Scientist: The target is a CENP-V/GFA domain-containing protein from Xylariales, possibly just one domain of it: MSTRTGSCLCGSIKVVIQGAPVSTNICHCTSCQKSTGAAFASLAAFKASEITYTESEPSILKTYDDTSSESGRLVKRKFCGRCGSPVGGSREGFEEFSIVPIGILEGDKSDLKPPVELFHKSKIDWIPTLEGSQLFETLPPTP

The starting binder is a nanobody: EVQLVESGGGVVQPGGSLRLSCVASRINLSNYNIAWYRQTPGNQRDWLATILSNGIAIYADSVKGRFTVSRDNAKNTVYLQMNSLRPEDTALYYCRDLYTGYWGQGTLVTVSS

The predicted pose of the binder on its target:
């Protein structure tokens, strides 16, 4: 059984994850750039039932309901109300998963290498793509 | 409109094996991340394994070592090979596209003596 931990920058929010990631990806969309303040987001999905957030005080874990995503789906973005760190989220239609920015996780992350880059149309031009990754202009085509 | 169709379910004795198939129509599965789930009555669907578009497979701890996910792009098919089956593996099994959220119709696996 895999167990990993993480925290926001100030330590007020901690996360414990029991289990393997379900998927991993890089996302270049402008919402991910803004919500992380980075050139892209590096994300891992885990079963929501296997992830636990703890707060050092009540209501410090905040949720922003993002209705502006290019995918058209509601994205609930979790962040620390003290330090602002993005600590997770969920996407409409996929609520059984928690999406975690891997930068808050501790320890070895070799199992989190993303084989997929999403929203390549929005990638900042001087950021290279990962060797061997599969690139999508936005999301994979609908079935 | 059905996009994914599971097959290969059936009745098998404990310790046996089955191979499930997920066949896509109207899309090329080589561009998709496909996951297998199962559901027992009264419970939510439980994630088992994902095969990514590049062929990398990721497994839930509960099935690692017993189940293998693979793809055959020429047949536009994703497989779930289930070995060493136990009565608790009895469930309705689904494949799902992890980007759009579309489900297949499900195929029933029953493990009993």
């Amino acid at each position: 059984m895999s167990t990993r931990t993480g925290s926001c920058l100030c330590g007020s929010i901690k996360v414990v994850i029991q289990g393997a990631p379900v998927s991993t990806n890089i996302c270049h969309c402008t919402s991910c750039q803004k919500s992380t303040g980075a050139a892209f987001a590096s994300l891992a999905a885990f079963k929501a039932s296997e992830i636990t957030y703890t707060e050092s005080e009540p209501s410090i874990l905040k949720t922003y309901d993002d209705t502006s995503s290019e995918s058209g789906r509601l994205v609930k973005r979790k962040f620390c109300g003290r330090c602002g760190s993005p600590v997770g989220g969920s996407r409409e239609g996929f609520e059984e998963f928690s999406i975690v920015p891997i930068g808050i996780l501790e320890g070895d992350k070799s199992d989190l290498k993303p084989p997929v880059e999403l929203f390549h149309k929005s990638k900042i031009d001087w950021i290279p793509t990962l060797e061997g990754s599969q690139l999508f202009e936005t999301l994979p085509p609908t079935p | 409109e059905v996009q994914l169709v599971e097959s290969g379910g059936g009745v098998v004795q404990p310790g046996g094996s089955l191979r499930l198939s997920c066949v896509a129509s109207r899309i090329n599965l080589s561009n998709y991340n496909i996951a297998w789930y199962r559901q027992t009555p009264g419970n939510q669907r439980d994630w088992l394994a994902t095969i990514l578009s590049n062929g990398i497979a990721i497994y839930a701890d509960s099935v690692k070592g017993r189940f293998t996910v693979s793809r055959d792009n020429a047949k536009n098919t994703v497989y779930l090979q289930m070995n060493s089956l136990r009565p608790e593996d009895t469930a309705l099994y689904y494949c799902r596209d992890l980007y759009t959220g579309y489900w297949g119709q499900g195929t029933l696996v029953t493990v009993s003596s």

How does it sit on the target?

Colleague: The prediction gives it no settled position. All structures and effects on binding here are computed, and none is measured. Numbering runs sequentially along each chain, not by an antibody scheme. Each design is compared with the reference, meaning the best one so far.

Scientist: What does the swap I27T in the binder's CDR1 do?

Colleague: I27 has no dependable contacts to give up, and predicted binding is essentially unchanged. The smaller, more polar threonine leaves the nanobody just as unsettled, so the starting design remains the reference.

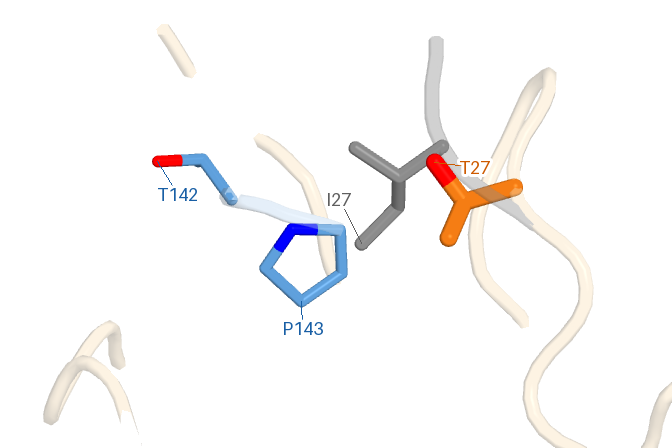
I27T is shown by target T142 and P143, with the old side chain gray, the new one orange and target residues blue, as in all the close-ups. Each close-up shows one of several predicted models, with close polar atoms joined by dashes; some don't hold up in repeat predictions, and the text doesn't count them.

Scientist: And N31F, which puts an aromatic ring in the same loop?

Colleague: N31 has no known partner at this stage either. The swap brings a predicted loss and is dropped. There is still no reliable pose, so contacts cannot explain why.

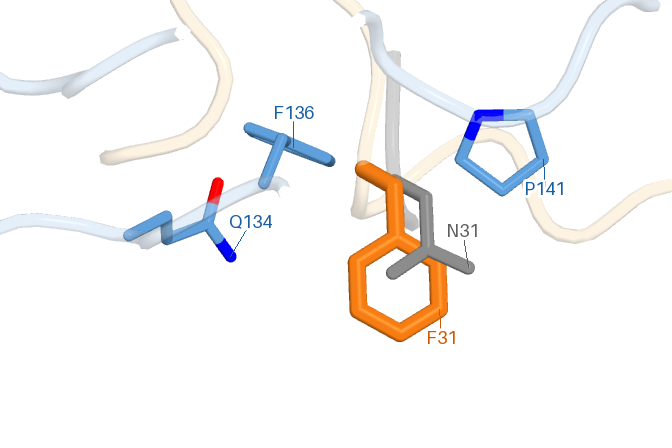
N31F is shown with target Q134, F136 and P141.

Scientist: What about T50Y+I58M in CDR2?

Colleague: Neither original residue can be placed against the target with confidence. The pair underperforms in silico and is set aside. The binder stays unplaced, and I can't tell which swap is responsible.

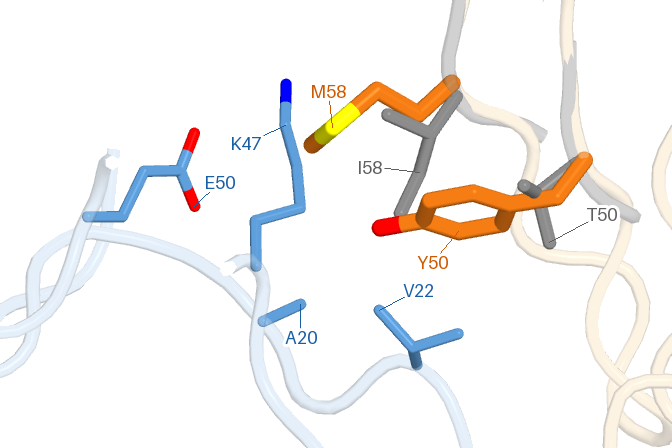
T50Y+I58M is shown near target A20, V22, K47 and E50, with the old binder laid onto the new pose.

Scientist: Also in CDR2, and also without established contacts, how does S53T+I56M fare?

Colleague: Predicted binding is stronger, and this becomes the reference. A defined pose appears, with binder T53 resting against target V116 and Q134 and hydrogen bonding to Q134. M56 makes no consistent contact. Threonine keeps serine's hydroxyl and adds a methyl, which may suit this partly greasy, partly polar spot, but neither swap is tested alone.

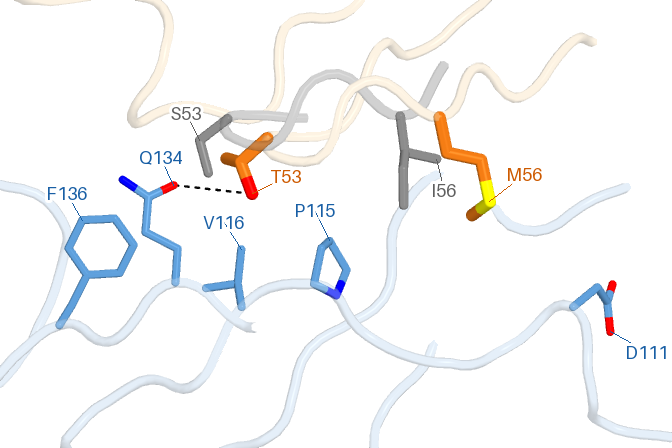
S53T+I56M is shown with target D111, P115, V116, Q134 and F136.

Scientist: In CDR3, T100 lies against target T142 and makes a backbone hydrogen bond to target R73. What happens with T100Y?

Colleague: Predicted affinity increases, so Y100 joins the reference. It keeps both contacts, extends over target L139 and P140, and hydrogen bonds to the backbone of P140. Binder Y99 also gains a backbone hydrogen bond to target R91. Tyrosine probably suits the target's proline-rich tail because it offers a broad ring for packing along with a polar tip.

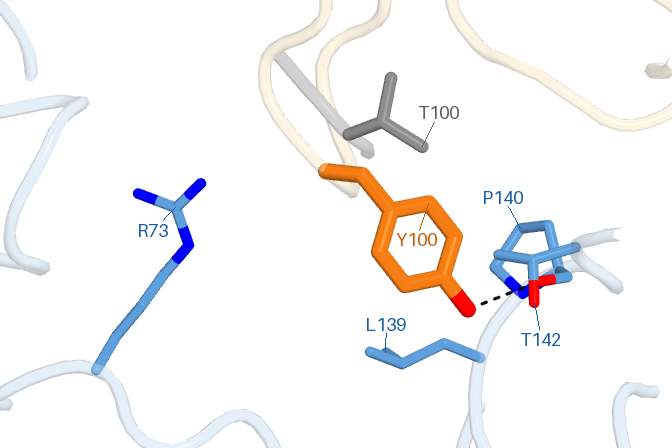
T100Y is shown with target R73, L139, P140 and T142.

Scientist: Given that Y100 covers target L139, P140 and T142, what does Y100H do?

Colleague: It gives a predicted loss, and tyrosine stays. Histidine preserves the hydrogen bonds to target R73 and P140 but no longer packs against P140. That suggests the larger ring's coverage of the proline matters beyond the hydrogen bonds.

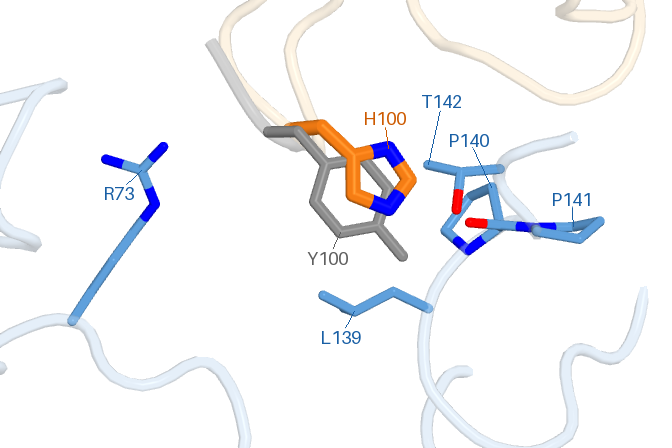
Y100H is shown with target R73, L139, P140, P141 and T142.

Scientist: Binder L52 in CDR2 leans on target S23 and P115, while G101 in CDR3 only grazes target R73 and F94. How does L52M+G101V do?

Colleague: Predicted binding is far weaker, and the pose becomes uncertain, so neither is kept. Methionine may fit less snugly than leucine, or valine may restrict a backbone that needs glycine's freedom. The pair doesn't separate these possibilities.

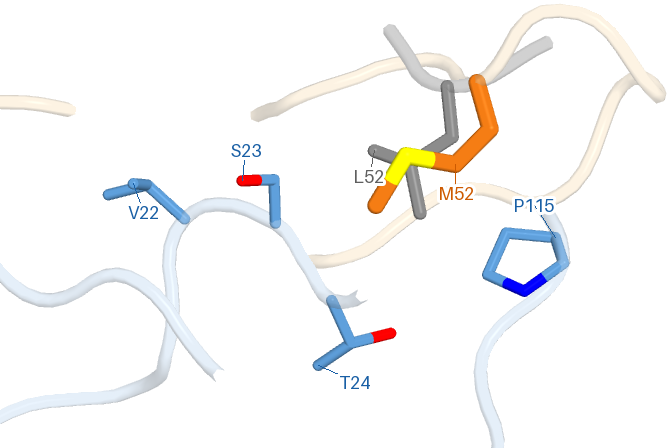
L52M is shown with target V22, S23, T24 and P115.

Scientist: Y99 in CDR3 contacts target L118 and P140, with that backbone bond to R91. What about Y99W?

Colleague: It comes out about level in silico, and the reference keeps Y99. Tryptophan holds on to target L118 and P140 and reaches V116, but the R91 bond disappears. The extra packing may simply offset the lost bond.

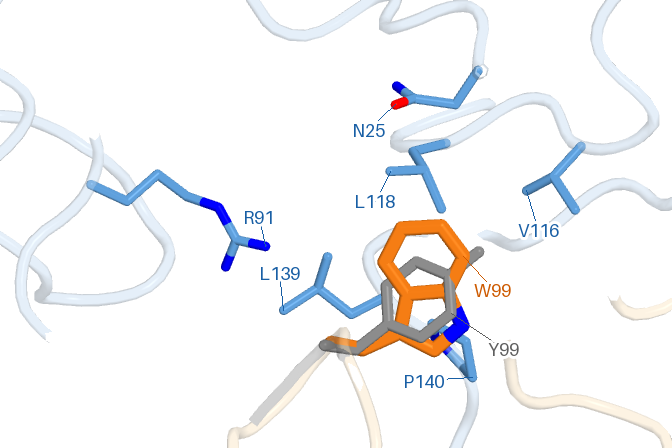
Y99W is shown with target N25, R91, V116, L118, L139 and P140.

Scientist: And D97G+Y100K? Binder D97 just brushes target F94, whereas Y100 grips the tail and bonds to R73.

Colleague: Predicted affinity decreases sharply, and the design is discarded. It has no dependable pose. Lysine lacks the flat ring that covers the tail, and glycine could loosen CDR3, so either or both may contribute.

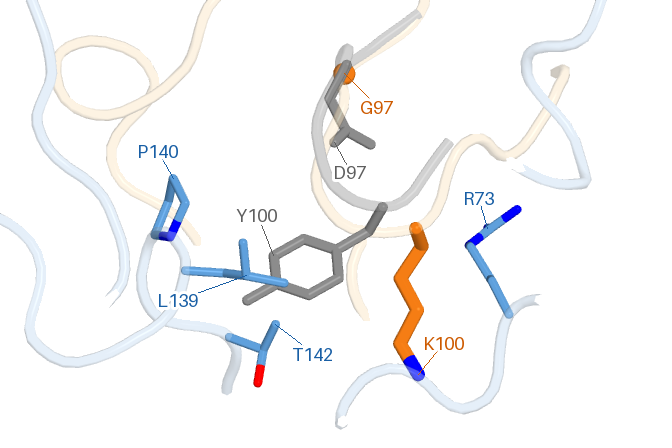
D97G+Y100K is laid onto the earlier design's pose, with target R73, L139, P140 and T142.

Scientist: Binder T50 makes only glancing contact with target V22. What does T50V change?

Colleague: Predicted binding holds roughly steady, so T50 stays. Valine, a nonpolar match for threonine's shape, packs against target V22, and binder L98 picks up target F94. But binder D46 loses its salt bridge to target K47, binder L52 and T53 slip off target P115 and V116, and binder D61 approaches the like-charged target E50. The gains and losses seem to cancel.

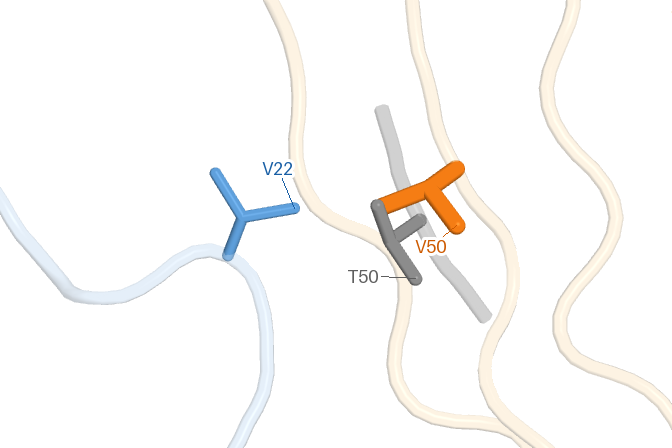
T50V is shown with target V22.

Scientist: Binder L98 has a backbone hydrogen bond to target R91, and Y100 has its contacts with R73 and the tail. What comes of L98S+Y100G?

Colleague: There is a large predicted loss, so both original residues remain. The binder can no longer be placed reliably. Backbone bonds need no particular side chain in principle, but removing this much bulk may unsettle the loop as well as uncovering the tail. Neither swap can be blamed alone.

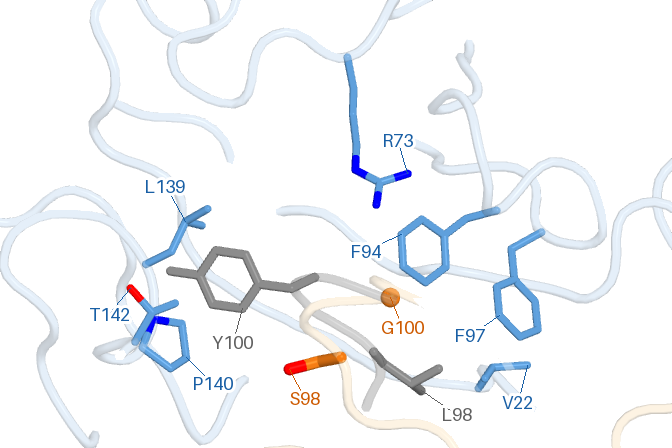
L98S+Y100G is shown on the earlier design's pose, with target V22, R73, F94, F97, L139, P140 and T142.

Scientist: Back in CDR2, T53 touches target V116 and hydrogen bonds to Q134. How does T53Y fare?

Colleague: It underperforms badly in silico, and threonine is retained. The defined pose is gone. Tyrosine has a hydroxyl too, but much farther from the backbone, and its ring is probably too large for this spot.

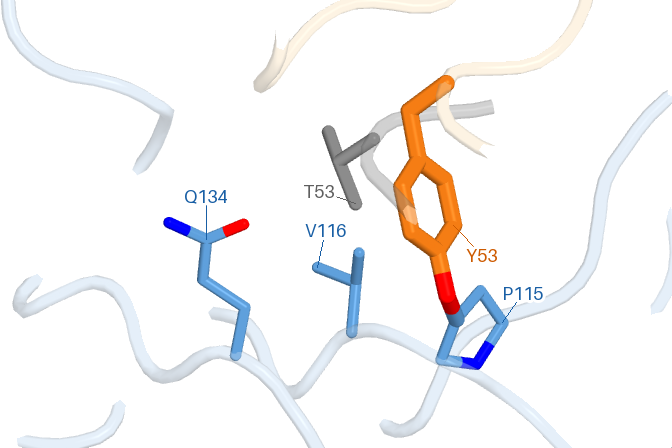
T53Y is shown with target P115, V116 and Q134.

Scientist: N33 in CDR1 scarcely reaches target S23. What about N33Y?

Colleague: Predicted binding is far stronger, making this the reference. Y33 packs against target S23, N25, P115 and V116 and hydrogen bonds to the backbone of T24. Binder Y99 now packs against and bonds to target N25, and binder Y102 bonds to target T142. The ring likely fills space that asparagine leaves empty, bridging two stretches of the target and helping CDR3 settle.

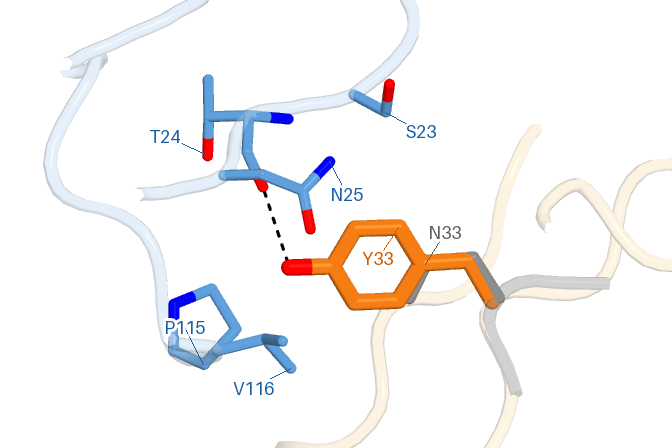
N33Y is shown with target S23, T24, N25, P115 and V116.

Scientist: With Y33 making those contacts, binder T50 now hydrogen bonds to the backbone of target V22. What does Y33D+T50S do?

Colleague: Predicted affinity falls steeply, and the reference stands. D33 and S50 only skim target S23 and V22, respectively, and binder Y99 loses target N25. New packing by binder L52 on target S23 and binder I58 on target V22 doesn't compensate. Losing the ring is a plausible cause, given N33Y, though serine may share the blame.

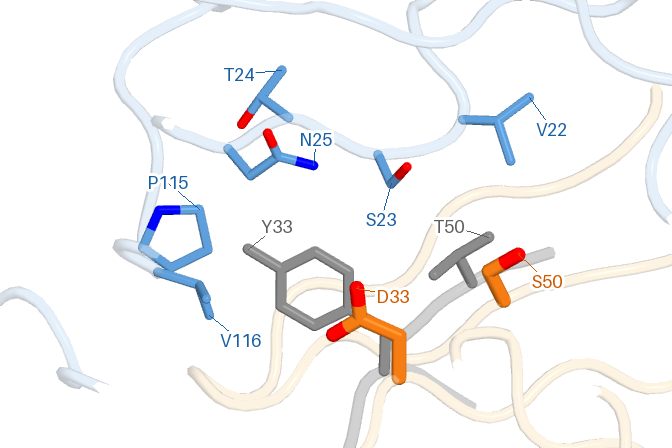
Y33D+T50S is shown with target V22, S23, T24, N25, P115 and V116.

Scientist: And T50I+Y59M in CDR2? T50 has that bond to target V22, and Y59 lightly touches target A20.

Colleague: The predicted loss is large, and neither swap carries forward. I50 packs against target V22 and F97 but has no hydroxyl for the bond, while M59 finds no lasting partner. Binder N31 loses target Q134 and F136, and binder Y33 loses its bond to target T24. Extra bulk at position 50 might shift CDR1, but valine was tolerated in an earlier reference, and Y59M is not tested separately.

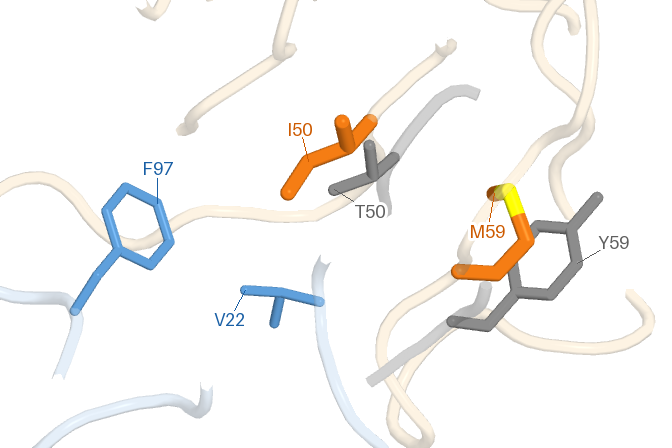
T50I+Y59M is shown with target V22 and F97.

Scientist: Binder L98 still engages target R91 through its backbone. What about its isomer, L98I?

Colleague: Predicted binding is much weaker, so leucine stays. The R91 bond survives, yet binder Y99 stops packing against target N25, and binder Y102 loses its bond to target T142. Isoleucine branches closer to the backbone, which may distort CDR3. Leucine's role could be to shape the loop for its neighbors.

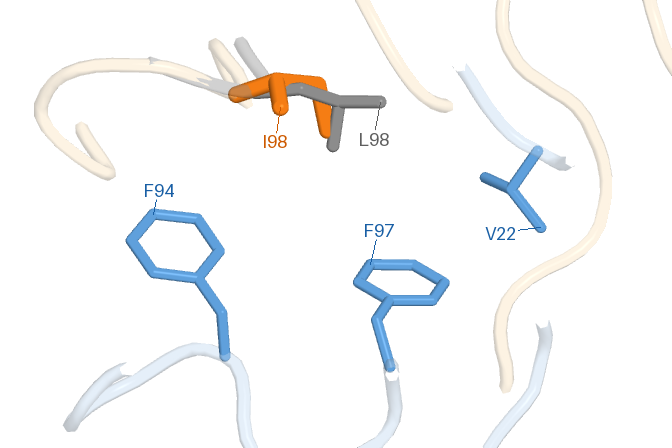
L98I is shown with target V22, F94 and F97.

Scientist: Y32 in CDR1 lies on target P140 and hydrogen bonds to the backbone of P141. How does Y32D do?

Colleague: It underperforms by a wide margin in silico and is not kept. D32 makes no stable contact. Binder V2 also loses target P143, binder Y99 its packing on target N25, and binder Y102 its bond to target T142. A short, charged side chain probably cannot cover the prolines, loosening the hold on the tail.

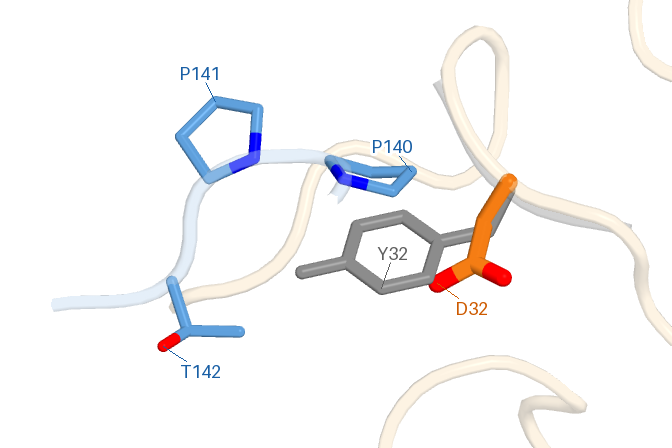
Y32D is shown with target P140, P141 and T142.

Scientist: Which design is best overall?

Colleague: The one carrying N33Y+S53T+I56M+T100Y. It has a confidently modelled interface and far stronger predicted binding than the start. Its sequence is: EVQLVESGGGVVQPGGSLRLSCVASRINLSNYYIAWYRQTPGNQRDWLATILTNGMAIYADSVKGRFTVSRDNAKNTVYLQMNSLRPEDTALYYCRDLYYGYWGQGTLVTVSS

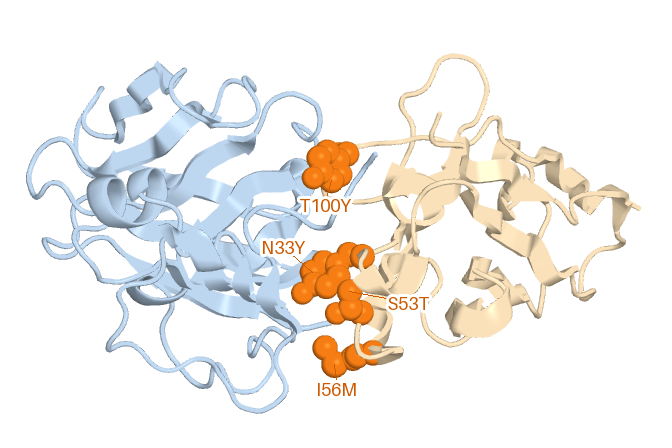
The final complex is shown with the target pale blue, the binder pale orange and the side chains that differ from the start as orange spheres.

Scientist: So what does this target want from a binder?

Colleague: The predictions favor tyrosines that pair ring packing with hydrogen bonds. Binder Y33 spans the target's S23 to N25 strand and P115 and V116. Binder Y32 and Y100 hold the proline-rich tail, and Y99 links target N25, L118 and P140. Tryptophan was tolerated at 99 before Y33 arrived.

They also favor compact polar residues at binder positions 50 and 53, with threonines bonding to target V22 and Q134, and leucine at 98 to support CDR3, whose backbone bonds to target R73 and R91. Around these, binder N31 bonds to target Q134, framework Y37 and W47 cover target F97, and binder D46 and R96 form salt bridges with target K47 and E96, though the last four binder positions are never varied.

The predictions argue against a bulky ring at 53, isoleucine at 98, and trading the tyrosines at 32, 33 or 100 for smaller or charged side chains. They give no reason to add local packing when it costs contacts elsewhere in the interface.